# Mutations in a minibinder against a SpoIIAA-like protein

The target was a SpoIIAA-like protein from Celeribacter.

Target sequence: MTVQTRIIDHGRLIFLRFTGVQTAASVETDIQNVRNLIGFRPDIPELVDLSDIIEDNIDYNGMRRLARIVNDQSLDSDFKKRIALYAPHESTFGSARMFSTLTELEEGNTVSQAFHTPEEALAWLGRPETRFEDLPDYDLIAAE

Starting binder sequence: MNSAKEILEKLKEEFEEIVEEFKEKDKSKHAEYFAKYFSYALDELYDLLKEFKEEGDEEDAEEAEELIEEYEKFLEEVKKELAK

All structures and binding outcomes described here were computed predictions, and none was tested by experiment.

## Candidate 1: A41L

With A41L, the complex was predicted to form more readily than with the starting design. In binder helix 2, alanine had only grazed target M98, whereas leucine packed against it, probably giving that hydrophobic side chain better cover. Binder D47 also gained packing with target Y60 and a salt bridge to R64, although binder E14 and E32 lost some packing. This candidate became the incumbent, the best design so far and the basis for further mutation.

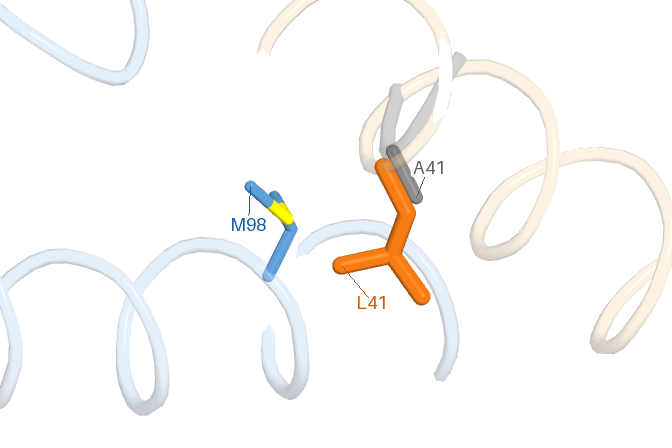
A41L beside target M98, with the old side chain in gray, the new one in orange and the target residue in blue. The close-ups each come from a single predicted structure, whose polar contacts are dashed; the text counts only contacts that most of the models share.

## Candidate 2: H30R/Y40I

In the predictions, H30R/Y40I appeared to compromise binding severely, and the incumbent was retained. In binder helix 2, H30 had hydrogen-bonded to and packed against target E90. Binder Y40 had hydrogen-bonded to the backbone of target I58 while lying against D59, Y60, M63, S95 and M98. The candidate could not be placed reliably on the target. Isoleucine lacks the reach and hydroxyl of tyrosine, a plausible cause, but the two mutations were not separated.

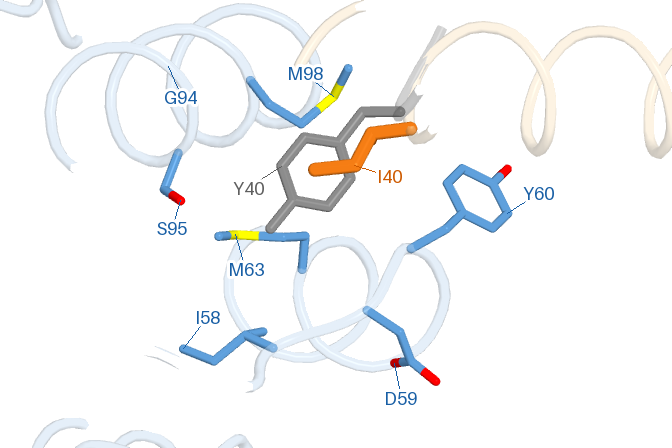
Y40I with target residues including I58, Y60, M63 and M98.

## Candidate 3: Y37E/D43A

Relative to the incumbent, Y37E/D43A sharply lowered predicted affinity and was discarded. In binder helix 2, Y37 had packed against target R97 and M98 and hydrogen-bonded to T101, while binder D43 had rested against target Y60. No dependable binding geometry emerged. Replacing an aromatic ring with a carboxylate beside target M98 may have been costly, although D43A could also have contributed.

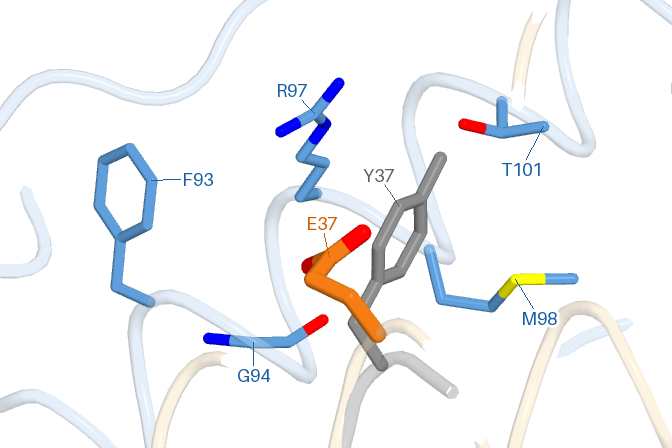
Y37E, superimposed on the incumbent's pose, with target F93, G94, R97, M98 and T101.

## Candidate 4: N2T/Y37F

When introduced into the incumbent, N2T/Y37F impaired modelled binding, and neither mutation was kept. In the binder's N-terminal loop, T2 preserved the hydrogen bond from N2 to the backbone of target L105 but lost packing with E107. Binder F37 still lay against target R97 and M98 but had no hydroxyl to bond with T101. Elsewhere, binder E17 gained a salt bridge to target R97, and binder E14 packed against target T101 while approaching the like charge of E104. Either mutation could have contributed to the decline.

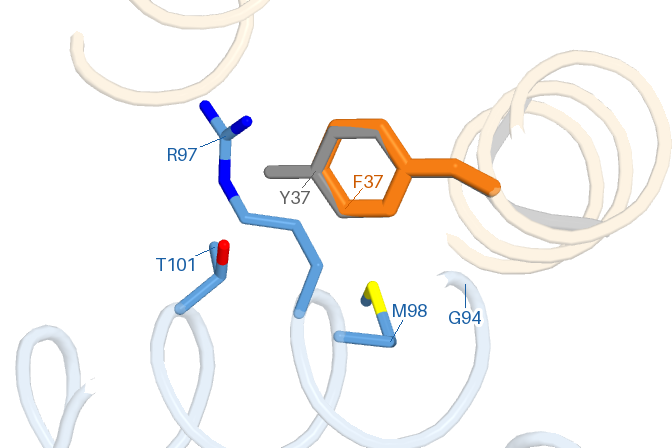
Y37F with target G94, R97, M98 and T101.

## Candidate 5: I7K/I18K

I7K/I18K gave a far worse predicted binder and was rejected. In binder helix 1, I7 had packed against target L105, and I18 had made only marginal contact with target R97. The candidate's placement was too uncertain to assign contacts. Lysine may have been a poor neighbor for a nonpolar leucine or a positive arginine, or losing the isoleucines may have disturbed the binder's own packing.

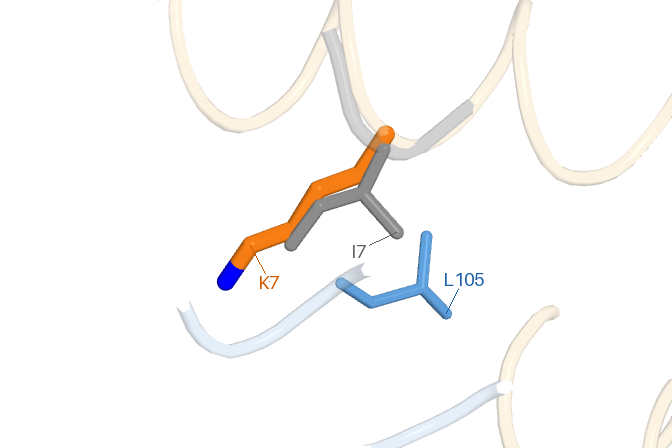
I7K, superimposed on the incumbent's pose, beside target L105.

## Candidate 6: Y37Q

The Y37Q candidate was predicted to bind much less tightly than the incumbent and was set aside. Glutamine packed against target G94 and hydrogen-bonded to its backbone, but gave up the tyrosine's contacts with R97, M98 and T101. Binder Y33, Y40 and D47 also lost some packing, and new contacts from helix 1 evidently did not compensate. This suggested that the ring at position 37 helped to seat the surrounding helix.

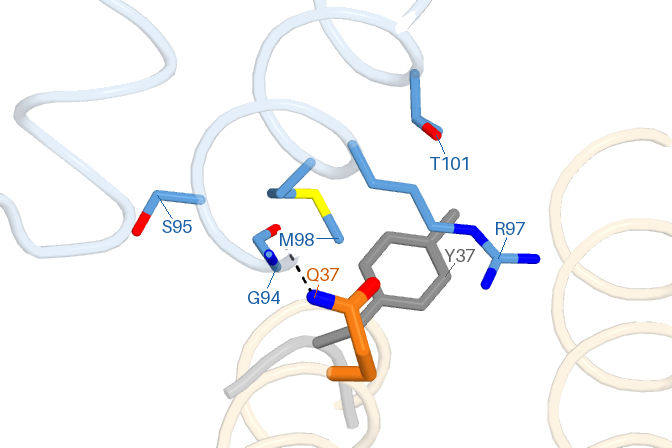
Y37Q with target G94, S95, R97, M98 and T101.

## Candidate 7: Y40T

With Y40T, the complex was expected to form far less readily, so the incumbent stood. The modelling yielded no trustworthy bound arrangement. Threonine carries a hydroxyl but was probably too short to reach the backbone of target I58 or cover Y60, M63 and M98 as tyrosine had. The result agreed with candidate 2, which also put a smaller, branched residue here.

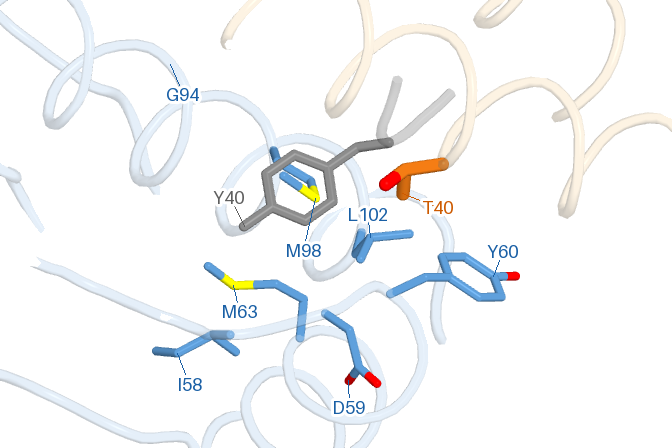
Y40T with target residues including I58, Y60, M63, M98 and L102.

## Candidate 8: K29L

K29L appeared neutral in the calculations and was not adopted. At this position in binder helix 2, lysine and leucine alike only brushed target E90. The site was probably too peripheral for its charge or hydrophobicity to matter much.

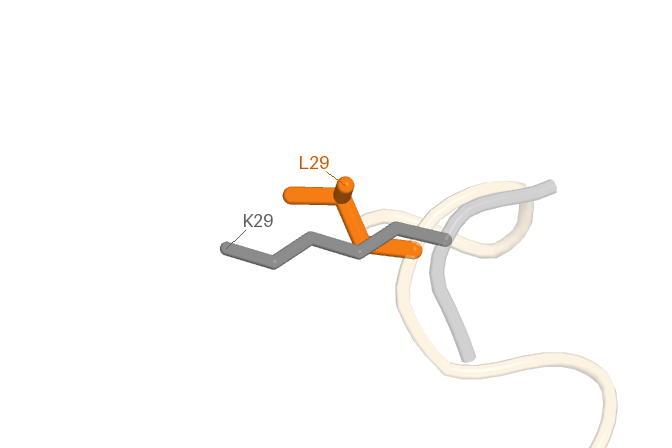
K29L, with no target residue near enough to be drawn.

## Candidate 9: E44P

Against the incumbent baseline, E44P greatly reduced computed affinity and was dropped. In binder helix 2, proline kept the glutamate's packing against target Y60 but lost its hydrogen bond to that residue. Farther away, binder K36 lost hydrogen bonds to target S91 and S95, and binder I7 lost its packing with target L105. Proline cannot donate a backbone hydrogen bond, so a distorted helix could account for these distant changes.

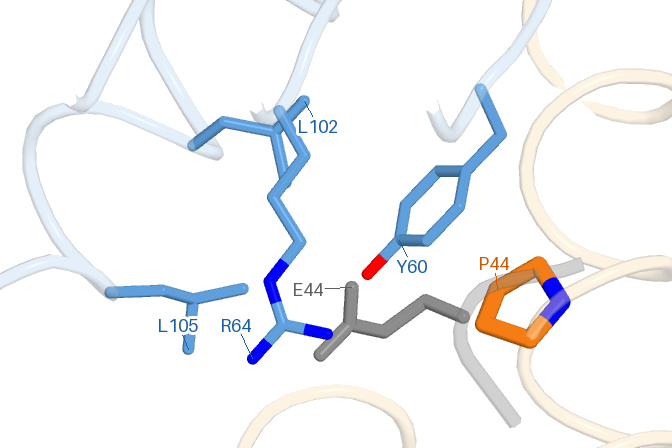
E44P with target Y60, R64, L102 and L105.

## Candidate 10: Y37F

Introduced alone, Y37F weakened predicted binding, and tyrosine was retained. As in candidate 4, the ring still packed against target R97 and M98, the hydrogen bond to T101 disappeared, and binder E14 came near the similarly charged target E104. Removing the hydroxyl was therefore enough to incur a penalty. That penalty was smaller than for Y37Q, suggesting that ring and hydroxyl each contributed.

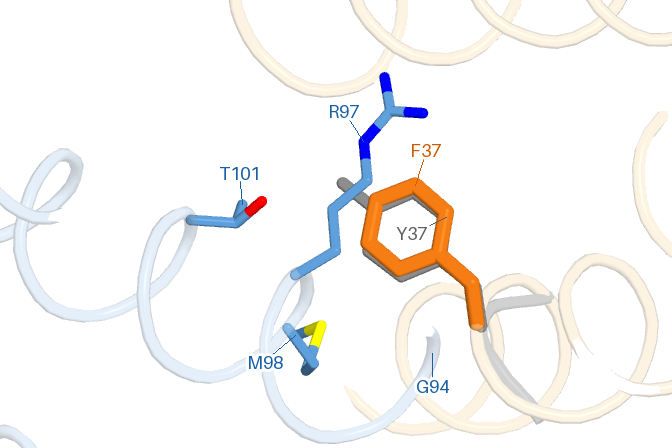
Y37F alongside target G94, R97, M98 and T101.

## Candidate 11: K29S/Y37W

K29S/Y37W made a much poorer binder in the predictions and was not carried forward. Binder K29 had scarcely reached target E90, whereas binder Y37 had engaged target R97, M98 and T101. The candidate had no reliable docked structure. Because position 29 had tolerated leucine, tryptophan was the likelier cause, perhaps being too bulky for the tyrosine's site, but it was not tested alone.

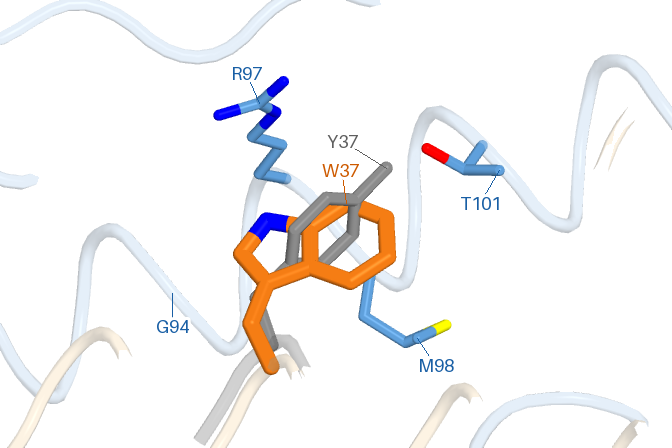
Y37W with target G94, R97, M98 and T101.

## Candidate 12: E21D/Y33W

The E21D/Y33W candidate was modelled to bind about as tightly as the incumbent, which stayed in place. In binder helix 1, the shorter D21 lost the salt bridge to target R97. In helix 2, W33 kept the tyrosine's packing against target E90, F93 and G94 and added a hydrogen bond from its backbone to E90, but no longer engaged R97. Contacts of binder H30, E32 and K36 also shifted. Gains may have balanced losses, or these contacts with target R97 may have mattered little.

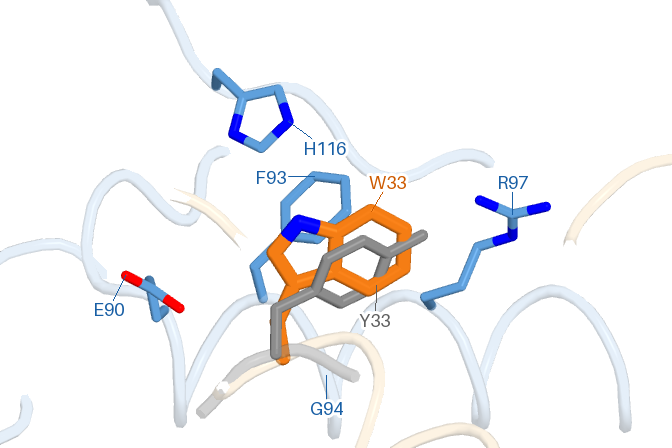
Y33W with target E90, F93, G94, R97 and H116.

## Candidate 13: K10N/Y37T

After K10N/Y37T, complex formation was predicted to be far less favorable, and the pair was discarded. In binder helix 1, N10 packed against target L105 as lysine had. Binder T37 still touched target M98 but lost R97 and T101, and binder Y40 lost packing with target D59 and S95. Binder L11 and E14 gained contacts, apparently to little avail. The other results at position 37 pointed to Y37T, without excluding an effect of K10N.

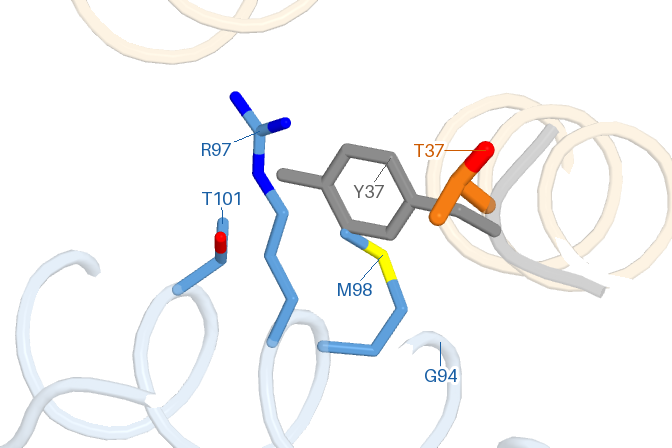
Y37T with target G94, R97, M98 and T101.

## Candidate 14: N2R/E24K

According to the modelling, N2R/E24K appeared to boost binding. In the binder's N-terminal loop, R2 kept the hydrogen bond to the backbone of target L105 and the packing with E107, and added a salt bridge to E107. Position 24 in binder helix 1 made no persistent target contact before or after, and binder D47 lost packing with target Y60. Pairing arginine with an acidic stretch of the target was the most direct explanation, although K24 might have helped through overall charge. Both mutations entered the incumbent, joining A41L.

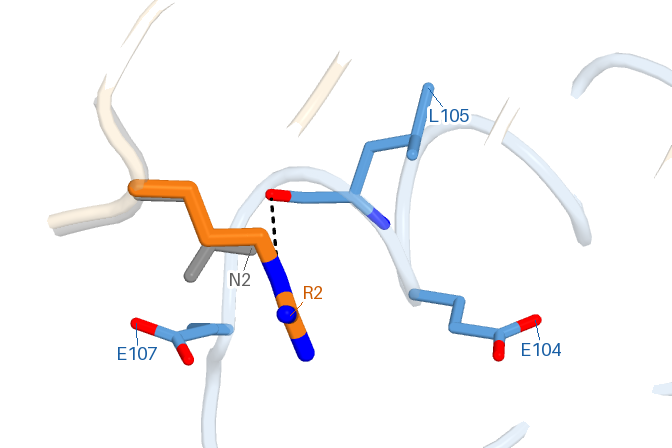
N2R with target E104, L105 and E107.

## Candidate 15: F38L

Compared with the updated incumbent, F38L raised predicted affinity and was carried forward. Neither side chain at this position in binder helix 2 made lasting contact with the target. Nearby, binder K36 shifted its packing from target G94 to S91. The contacts did not explain the gain, which may have arisen from repacking within the binder.

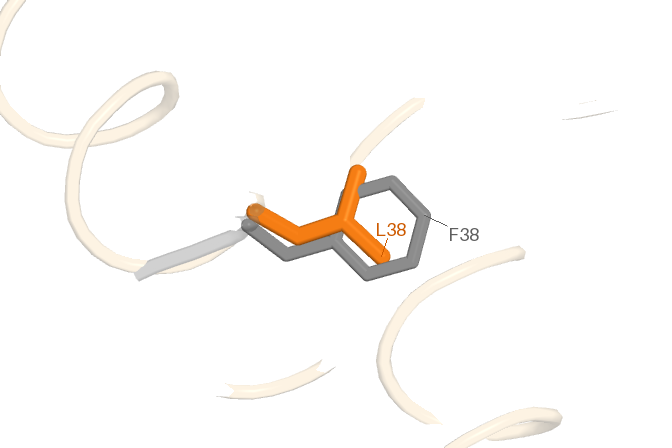
F38L, with no target residue close enough to be shown.

## Candidate 16: K10F/E44L

When added to the incumbent, K10F/E44L improved computed binding, and both mutations were kept. Binder F10 retained the lysine's packing against target L105 and extended it to T101. Binder L44 gave up the hydrogen bond to target Y60 but packed against both Y60 and M98. At the binder's N-terminus, M1 gained packing with target E106, while R2 gained a salt bridge to target E104 and now bonded to the L105 backbone through its own backbone. Greater burial of nonpolar surface was a plausible cause, though neither mutation could be credited individually.

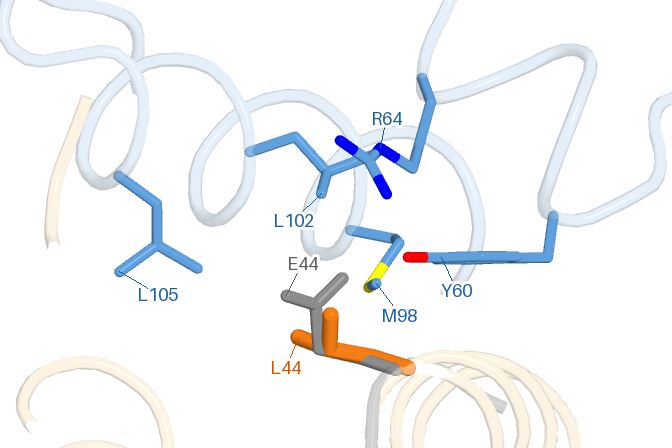
E44L with target Y60, R64, M98, L102 and L105.

## Candidate 17: E32Y

The E32Y candidate was predicted to bind about as tightly as the incumbent and was not adopted. In binder helix 2, glutamate had packed against target S91, whereas tyrosine only skimmed E90 and S91. The ring apparently found little surface to cover, and the original contact seemed dispensable.

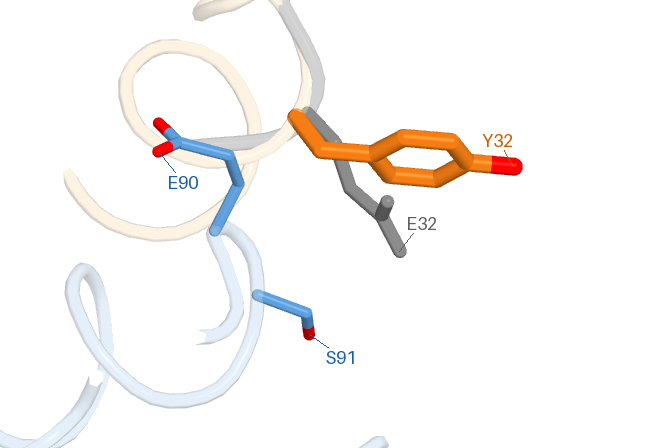
E32Y with target E90 and S91.

## Combined mutations: N2R/K10F/E24K/F38L/A41L/E44L

The best design overall was candidate 16. It was predicted to bind far better than the starting design, and its interface was modelled with confidence.

Final binder sequence: MRSAKEILEFLKEEFEEIVEEFKKKDKSKHAEYFAKYLSYLLDLLYDLLKEFKEEGDEEDAEEAEELIEEYEKFLEEVKKELAK

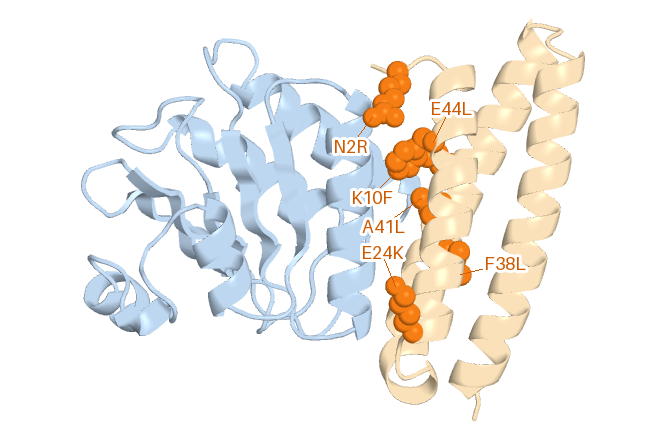
The final complex, with the target in pale blue, the binder in pale orange and side chains that differ from the start as orange spheres.

## What the predictions favored

The predictions favored an interface centered on tyrosines in binder helix 2. Y37 paired ring packing against target R97 and M98 with a hydrogen bond to T101. Binder Y40 covered target Y60, M63 and M98 while bonding to S95 and the I58 backbone. Around this center, the favored designs carried hydrophobic side chains: leucines at binder positions 41 and 44 against target M98, and phenylalanine at position 10 against target T101 and L105. They also had arginine at position 2, facing target E104 and E107, and leucine at the non-contacting position 38. Support for R2, F10 and L44 came only from paired mutations.

Polar contacts flanked the center, linking binder K36 to target D56, S91 and S95, binder E14 and E21 to target R97, and binder D47 to target R64, although their individual worth was not established. Binder position 33 accommodated tryptophan when paired with E21D, and mutations at 29 or 32 alone made little difference. The predictions disfavored every candidate that replaced binder Y37 or Y40, even with another aromatic residue at 37, as well as proline at 44 and the joint replacement of I7 and I18 with lysine.